User: The target is the addiction module antidote protein from Pseudomonadota.

Target sequence: MSKNTAMLADFDPAEYLDTPEAIQAYLDEAVASGDAAFISQSLGVIARAKGMTELAEQTGLSREALYRTLSQKGNPNFKGFMAIISALGISLKLNVHA

Starting minibinder sequence: SSKELMDTFVDLTNRSKKAKTLKEAEELEKKLEKLIKDLKAAGLRMPLLVAHQTYHDLANDKIFSKEIRAVFKSIADKAKAALN

The two are predicted to dock like this:
Amino acid sequence: MSKNTAMLADFDPAEYLDTPEAIQAYLDEAVASGDAAFISQSLGVIARAKGMTELAEQTGLSREALYRTLSQKGNPNFKGFMAIISALGISLKLNVHA
Amino acid sequence: SSKELMDTFVDLTNRSKKAKTLKEAEELEKKLEKLIKDLKAAGLRMPLLVAHQTYHDLANDKIFSKEIRAVFKSIADKAKAALN
């Protein structure tokens, strides 16, 4: 799939997240940043890369709710965050250090 | 913030896709150079990789004039250098 075949279309970084490895690296960096707004924005990029229609079906949220939640100003609550990462196939593992 | 850096990258790239003159492209290049330095300083390697790939593609798109494509290539090269 071409990364951006329509020069009149707005740029979306999601166009360059076309492998599971790229998505994983992008997510890892977002989480490591500790910036909640950037993490939310990055989930939006990943969701668009994987497909918003499919995500809406899997989460039970409307597409409009997903776009709003994952927008630049979106701030998903924890329940919404967990539903989204689950539908994206992301496994959450928390490590407790001694 | 990292979100603000990414917002700036998207905004500047949308403006680059609409650039019609060398002057516009050169003004955008100055802003993108600063952004690339800020992305590197923040340790954001994936946005730098996306920036490299994006401007490499733009530098090879003949919808843009030769001189504008050369500016985009300069930006792509700077993003690649920042990854090293």
């Amino acid at each position: 799939m071409s990364k951006n075949t329509a020069m009149l279309a707005d740029f979306d970084p999601a166009e360059y997240l076309d492998t599971p490895e790229a998505i994983q690296a992008y997510l890892d960096e977002a989480v490591a940043s500790g910036d909640a707004a950037f993490i939310s924005q990055s989930l939006g990029v990943i969701a668009r890369a994987k497909g918003m229609t499919e995500l809406a079906e899997q989460t039970g949220l409307s597409r409009e709710a997903l776009y709003r939640t994952l927008s630049q100003k979106g701030n998903p609550n924890f329940k919404g965050f967990m539903a989204i990462i689950s539908a994206l196939g992301i496994s959450l593992k928390l490590n407790v250090h001694a | 913030s990292s979100k603000e850096l990414m917002d700036t990258f998207v905004d500047l790239t949308n403006r680059s896709k609409k650039a019609k003159t060398l002057k516009e492209a050169e003004e955008l290049e100055k802003k993108l150079e600063k952004l690339i330095k800020d992305l590197k300083a923040a340790g954001l390697r994936m946005p730098l990789l996306v920036a490299h790939q994006t401007y490499h593609d733009l530098a090879n798109d003949k919808i843009f004039s030769k001189e504008i494509r050369a500016v985009f290539k300069s930006i792509a090269d700077k993003a690649k250098a920042a990854l090293n």

Expert: Every structure and effect on binding here is a model's prediction, presumably a reasonable guess, but not a measurement.

User: With the starting binder as the template, what does changing its lysine 17 to tryptophan do?

Expert: Predicted binding is greatly reduced. Lys17, in the binder's first helix, donates a hydrogen bond to the backbone of target Ala9, whereas the mutant cannot be placed on the target with confidence. A rigid indole probably cannot stand in for a slender, flexible chain tipped with an amine. The template keeps lysine.

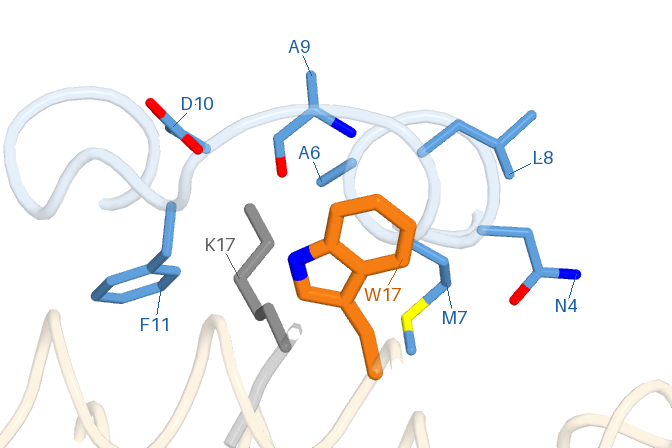
Lysine 17 to tryptophan near target Met7, Ala9 and Phe11, with the old side chain in gray, the new one in orange and target residues in blue. Only one of the repeated predictions is pictured each time, with dashes for its possible hydrogen bonds; some don't hold up in repeat predictions, and the text doesn't count them.

User: What about glutamine 53 to glycine, in the binder's third helix?

Expert: This also sharply reduces predicted binding. Gln53 lies against target Tyr16, and with glycine there is no reliable bound arrangement. Removing the side chain may both uncover the tyrosine ring and loosen the helix, so glutamine stays.

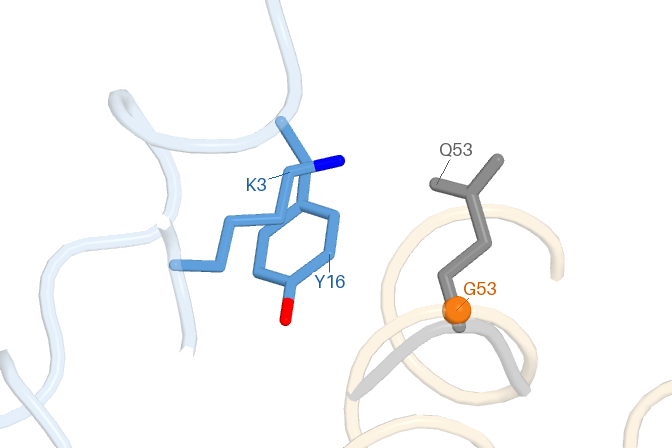
Glutamine 53 to glycine, with target Lys3 and Tyr16.

User: And lysine 3 to serine, near the start of the first helix?

Expert: Predicted binding improves, and this mutant becomes the template. Lysine rests against target Ala37, Phe38 and Gln72. Serine still touches Ala37 and Gln72, and adds hydrogen bonds to Gln72 and, through its own backbone, to target Gln41. A small polar residue may let the helix settle closer, outweighing the lost hydrogen bond from the backbone of binder Ser2 to target Asp35.

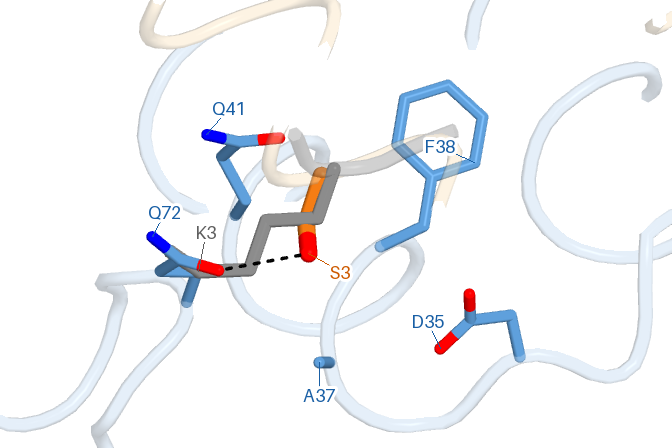
Lysine 3 to serine among target Asp35, Ala37, Phe38, Gln41 and Gln72.

User: How does threonine 54 to alanine fare, in the third helix?

Expert: It improves predicted binding, so Ala54 joins Ser3 in the template. Both threonine and alanine sit against target Phe11 and Tyr16, but with alanine, binder Lys17 and Asp61 also reach target Met7. A lone methyl group plausibly fits better beside the two rings, and alanine favors a helix more than threonine does.

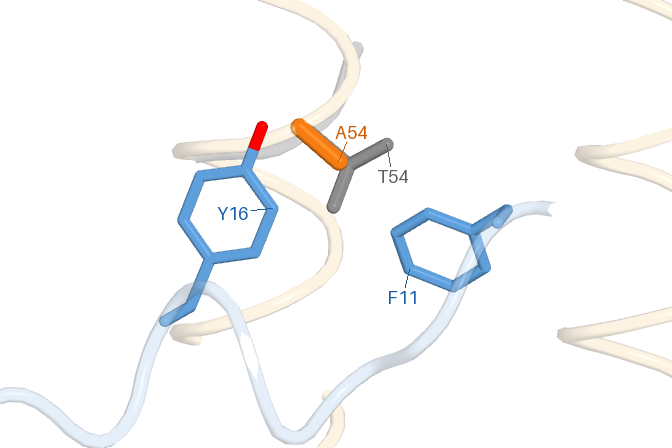
Threonine 54 to alanine beside target Phe11 and Tyr16.

User: What happens with valine 50 to methionine, one turn earlier?

Expert: Predicted binding is essentially unchanged. Valine contacts target Pro13 and Tyr16, while the longer methionine keeps Pro13 and trades Tyr16 for Leu17 and Tyr26. Binder Met6 also shifts from target Phe38 to Gln41, and binder Asp61 leaves target Met7. The gains and losses seem to cancel, and valine stays.

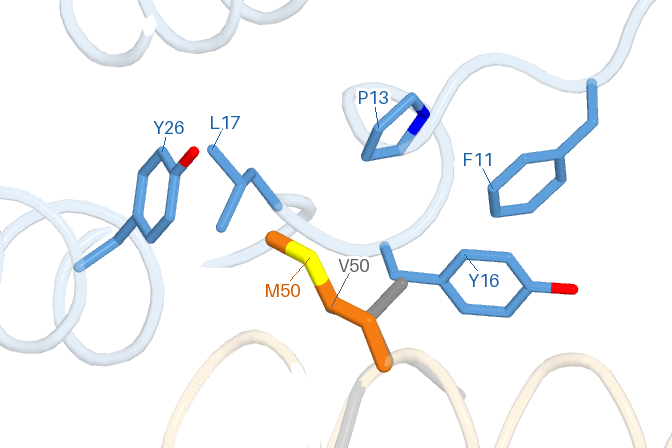
Valine 50 to methionine among target Pro13, Tyr16, Leu17 and Tyr26.

User: Suppose the binder takes phenylalanine 9 to leucine together with glutamine 53 to glycine.

Expert: The pair reduces predicted binding and is not kept. Phe9, in the first helix, leans on target Phe11, and binder Gln53 on target Tyr16, but their replacements hardly reach those rings. Binder Met6 loses target Phe38 too. Poorer coverage of the aromatic surface is a likely cause, though the leucine's share cannot be separated out.

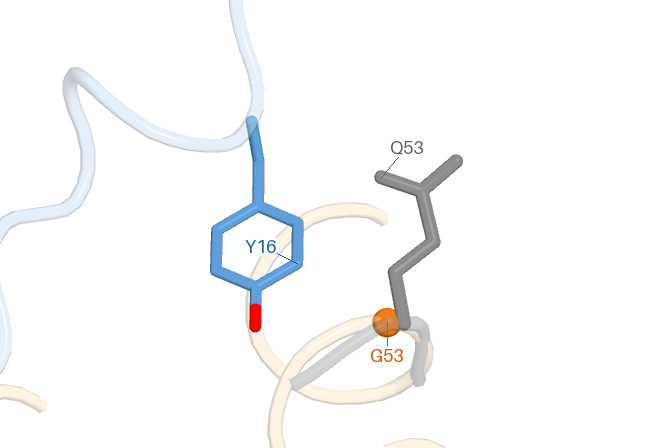
Glutamine 53 to glycine, one of the two substitutions, beside target Tyr16.

User: What of methionine 6 to arginine, in the first helix, with alanine 54 to valine?

Expert: Predicted binding falls steeply, and the template stands. Met6 touches target Pro13 and Phe38; arginine keeps Phe38 and forms hydrogen bonds to target Tyr26, Gln41 and Ser42. However, binder Ser3 loses its contacts with target Ala37, Phe38 and Gln41. Val54 meets the same two rings as alanine. A charge in a largely nonpolar patch could be costly, as could crowding at position 54, and the extra hydrogen bonds do not compensate.

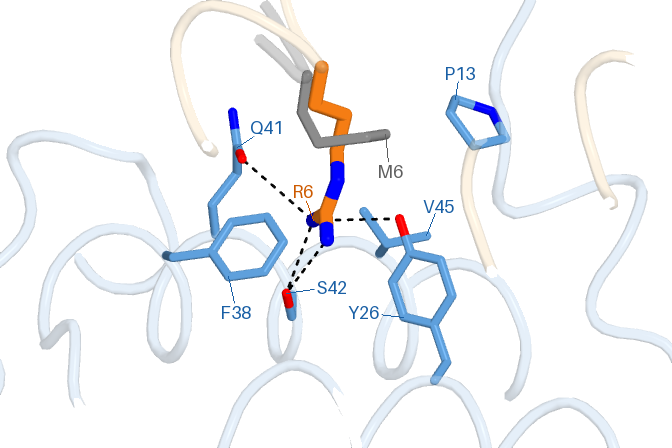
Methionine 6 to arginine among target Pro13, Tyr26, Phe38, Gln41 and Ser42.

User: And threonine 13 to tyrosine, further along the first helix?

Expert: There is a large reduction in predicted binding. Thr13 sits against target Phe11, while the tyrosine mutant yields no trustworthy model of the complex. There may simply be too little room for another ring here. Threonine is retained.

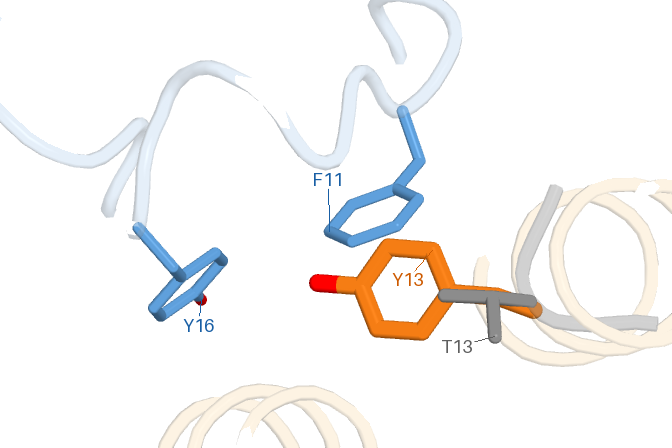
Threonine 13 to tyrosine near target Phe11 and Tyr16.

User: What does glutamate 4 to valine do, in the same helix?

Expert: It leaves predicted binding about the same and is not adopted. Either side chain only grazes target Gln72, although binder Asp7 now rests against that residue. Position 4 appears too peripheral for this loss of charge to matter.

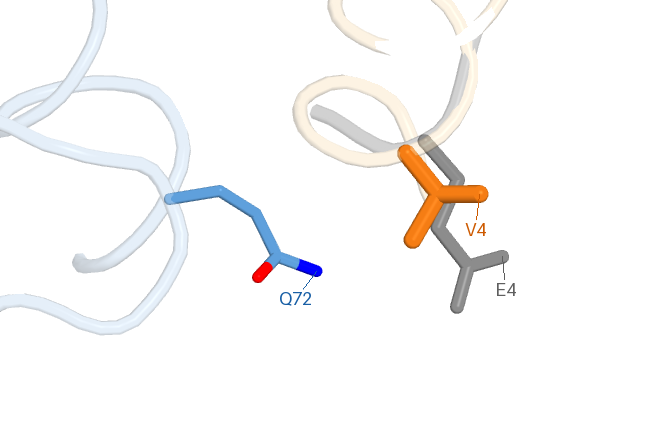
Glutamate 4 to valine near target Gln72.

User: How about arginine 45 to valine, at the start of the third helix?

Expert: Again, predicted binding hardly moves. The hydrogen bond to target Glu29 comes from this residue's backbone, so valine makes it too, which probably explains the tolerance. Binder Asp61 loses target Met7 at no evident cost. The template keeps arginine.

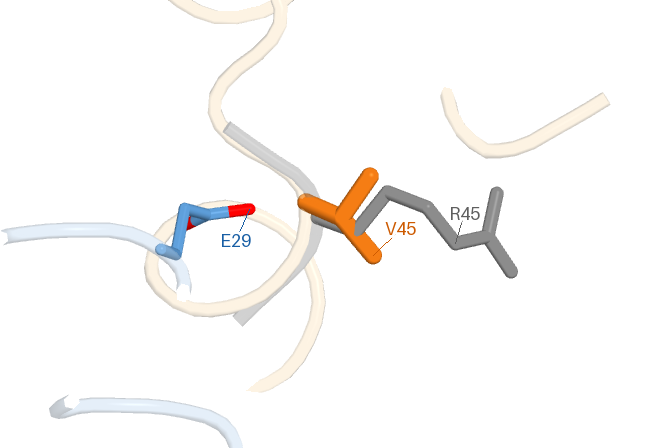
Arginine 45 to valine beside target Glu29.

User: In the binder's loops, what comes of leucine 44 to isoleucine plus aspartate 61 to threonine?

Expert: Predicted binding is reduced, so neither is carried forward. Position 44 still touches target Glu29 and Phe38, and position 61 still touches target Met7. Binder Met6 moves from target Phe38 to Gln41, but it does so in the neutral Met50 mutant as well, so the contacts do not really explain this result.

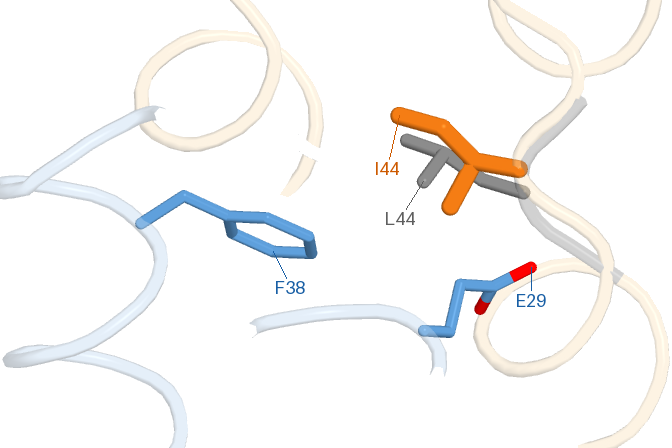
Leucine 44 to isoleucine beside target Glu29 and Phe38.

User: And methionine 46 to leucine, in the third helix?

Expert: That strongly reduces predicted binding. Met46 lies across target Ala25, Tyr26 and Glu29. Leucine preserves the backbone hydrogen bond to Glu29 but no longer nestles against that residue. Further off, binder Met6 swaps target Phe38 for Gln41, and binder Lys17 and Asp61 lose target Met7. Unbranched methionine seems to follow this target helix in a way that leucine, though also hydrophobic, cannot. Met46 stays.

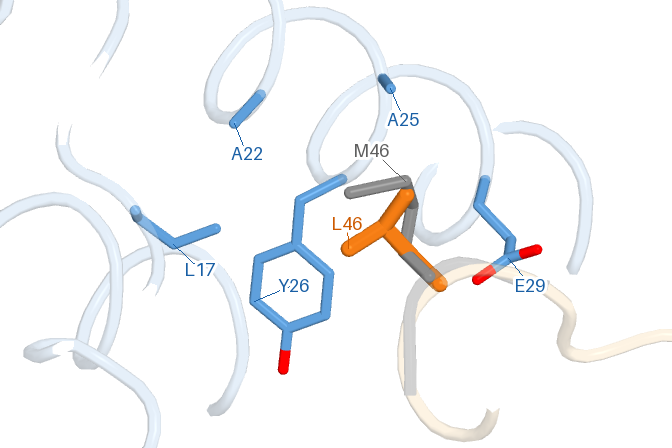
Methionine 46 to leucine among target Ala22, Ala25, Tyr26 and Glu29.

User: What is the effect of threonine 13 to isoleucine with glutamine 53 to tyrosine?

Expert: Predicted binding is much lower, and the mutant is set aside. The new residues still meet target Phe11 and Tyr16, respectively, but binder Lys17 loses target Met7, binder Val50 loses target Pro13, and binder Ala54 loses target Phe11. The added bulk may prop the surfaces apart, with either substitution or both responsible.

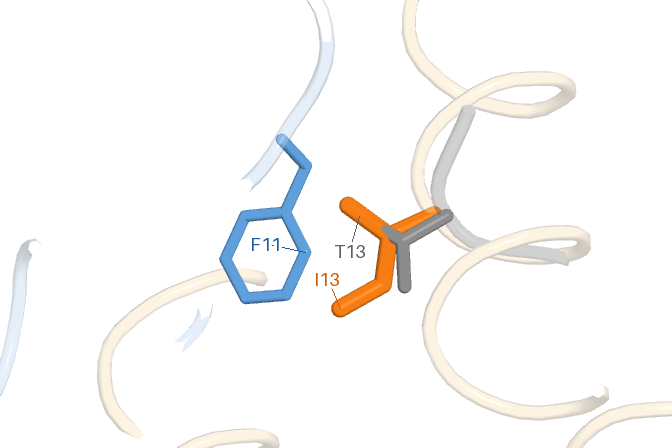
Threonine 13 to isoleucine beside target Phe11.

User: What about aspartate 7 to glutamate, in the first helix?

Expert: No real change in predicted binding follows. Glutamate keeps the hydrogen bond to target Gln41 and, being longer, also lies against target Gln72. Meanwhile binder Lys17 and Asp61 lose target Met7. Either acid seems adequate, and aspartate remains.

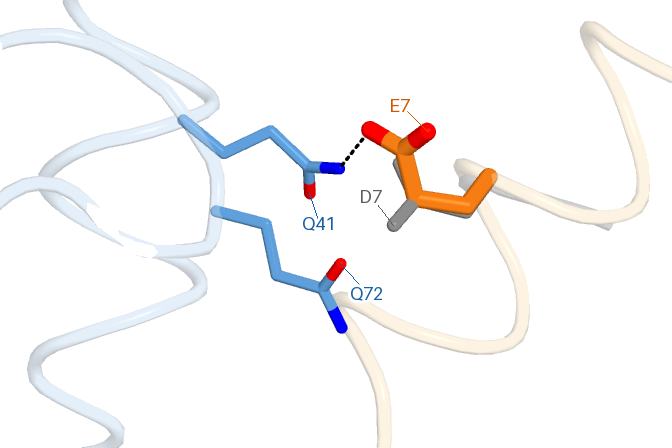
Aspartate 7 to glutamate near target Gln41 and Gln72.

User: How does the binder respond to alanine 54 to tryptophan?

Expert: Its predicted binding is severely reduced. Alanine touches both target Phe11 and Tyr16, but tryptophan holds only Phe11. Along the same helix, binder Val50 slides from target Pro13 to Phe11, and binder Met46 loses its packing against target Ala25 and Glu29. Together with the gain from trimming threonine, this suggests a tight space best filled by a small residue. Alanine stays.

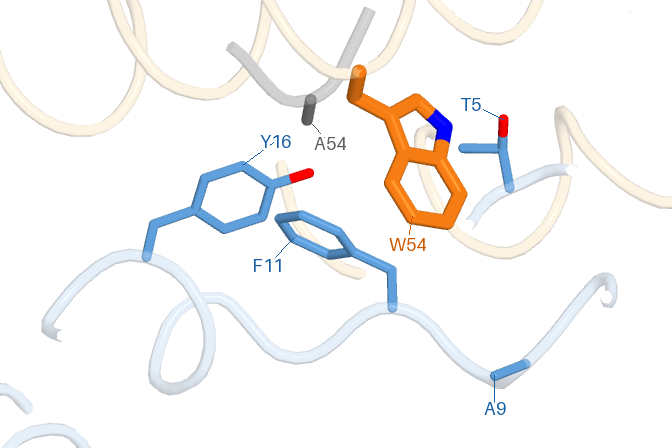
Alanine 54 to tryptophan among target Thr5, Ala9, Phe11 and Tyr16.

User: And serine 3 to asparagine combined with glutamate 4 to leucine?

Expert: Predicted binding drops a long way, so the template keeps both residues. Asn3 retains serine's contact with target Phe38 and its hydrogen bond to target Gln72, but loses target Ala37 and the backbone hydrogen bond to target Gln41. Glu4 only brushes the target, and Leu4 makes no consistent contact. Binder Lys17 and Asp61 also lose target Met7. The larger residue at position 3 is the likelier cause, though this mutant cannot establish that.

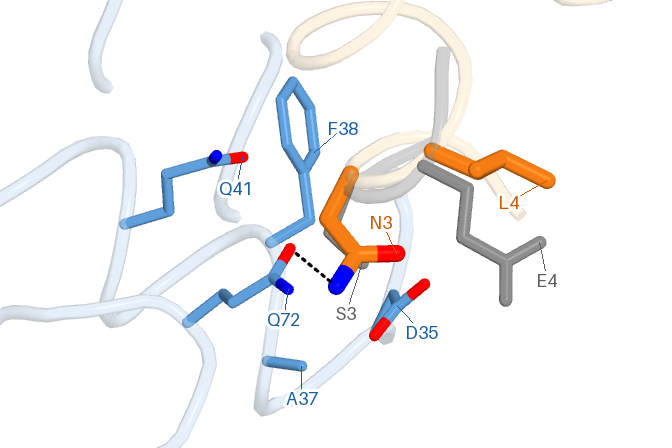
Serine 3 to asparagine and glutamate 4 to leucine near target Ala37, Phe38, Gln41 and Gln72.

User: What does threonine 13 to valine give?

Expert: Predicted binding is about level with the template, which keeps threonine. Valine has nearly the same shape and also rests on target Phe11, while binder Met6 loses target Pro13. Set beside the tyrosine mutant, this suggests that size matters more here than the hydroxyl group.

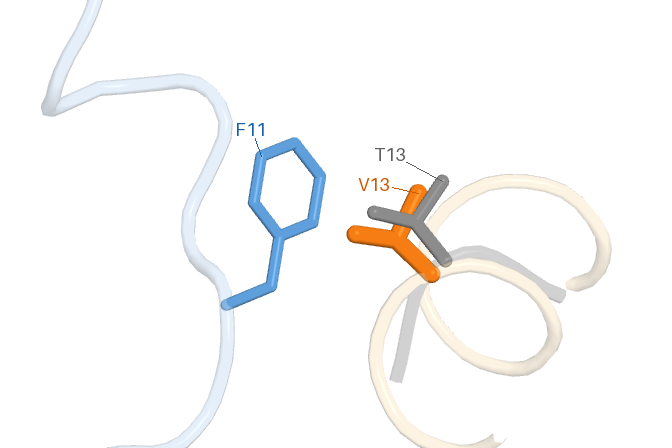
Threonine 13 to valine beside target Phe11.

User: What about proline 47 to alanine with valine 50 to isoleucine, both in the third helix?

Expert: Together they improve predicted binding, and both enter the template. Isoleucine keeps valine's contacts with target Pro13 and Tyr16 and adds Tyr26, which methionine reaches only while giving up Tyr16. Position 47 scarcely meets target Glu29 either way, and binder Met6 loses target Pro13. Fuller packing at position 50 may be the reason, but replacing proline could also help the helix, so neither substitution gets sole credit.

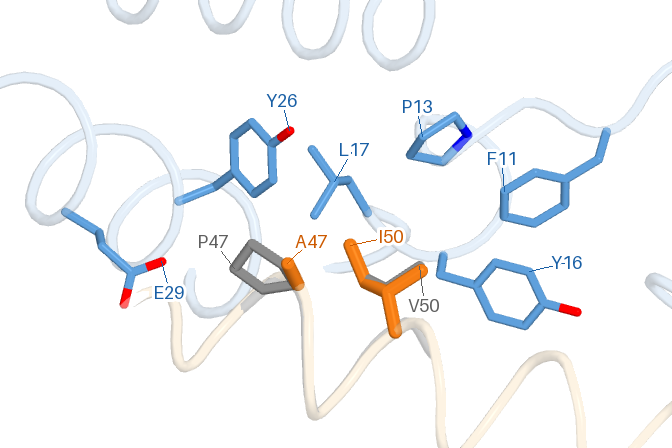
Valine 50 to isoleucine and proline 47 to alanine, with target Pro13, Tyr16, Tyr26 and Glu29.

User: And methionine 6 to phenylalanine?

Expert: Predicted binding is reduced, so methionine stays. In this template Met6 touches target Phe38, and phenylalanine adds target Pro13 and Tyr26. Yet binder Ile50 loses that same Tyr26, and binder Ser3 loses its backbone hydrogen bond to target Gln41. The rigid ring appears to gain its contacts at its neighbors' expense.

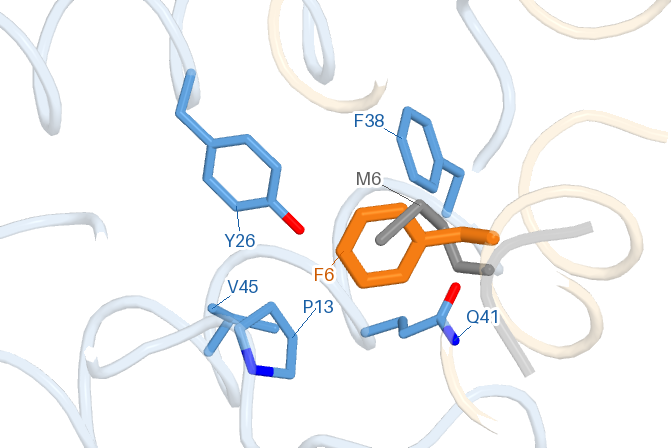
Methionine 6 to phenylalanine among target Pro13, Tyr26, Phe38 and Gln41.

User: Which design comes out best overall?

Expert: It carries lysine 3 to serine, proline 47 to alanine, valine 50 to isoleucine and threonine 54 to alanine. Its predicted binding is greatly improved over the start, and its interface is modelled with confidence.

Final binder sequence: SSSELMDTFVDLTNRSKKAKTLKEAEELEKKLEKLIKDLKAAGLRMALLIAHQAYHDLANDKIFSKEIRAVFKSIADKAKAALN

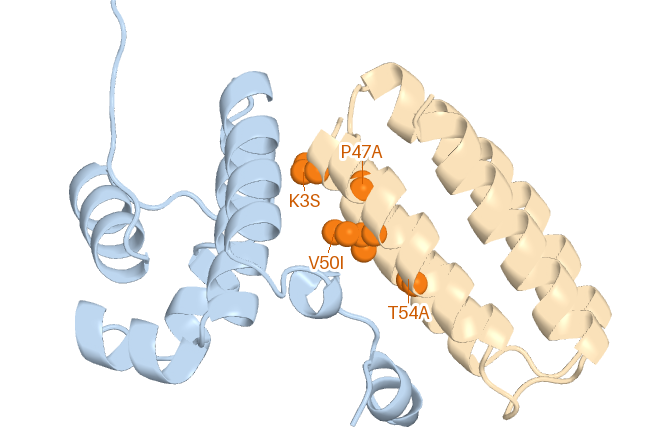
The whole final complex, with the target in pale blue, the binder in pale orange and the side chains that differ from the start as orange spheres.

User: So what does this target want from a binder?

Expert: The predictions favor two helices fitted closely over the target's Phe11, Pro13, Tyr16, Tyr26 and Phe38. On the binder's first helix, they favor a small polar serine at 3, a flexible methionine at 6, an acid at 7 for target Gln41, a compact threonine or valine at 13, and a lysine at 17 to bond with the target backbone. Binder Phe9, Val10 and Asn14 complete the surface around target Phe11, though none is varied alone.

On the third helix, they favor unbranched methionine at 46, isoleucine at 50 in company with alanine at 47, glutamine at 53 over target Tyr16, and a small alanine at 54. Binder Asp57 forms a hydrogen bond to that tyrosine, and the backbone at 45 and 46 holds target Glu29. The side chains at 4 and 45 appear more forgiving.

The predictions disfavor large rings at binder positions 6, 13, 17 and 54, leucine at 46 and glycine at 53. New contacts seem to help most when they leave the surrounding fit largely intact.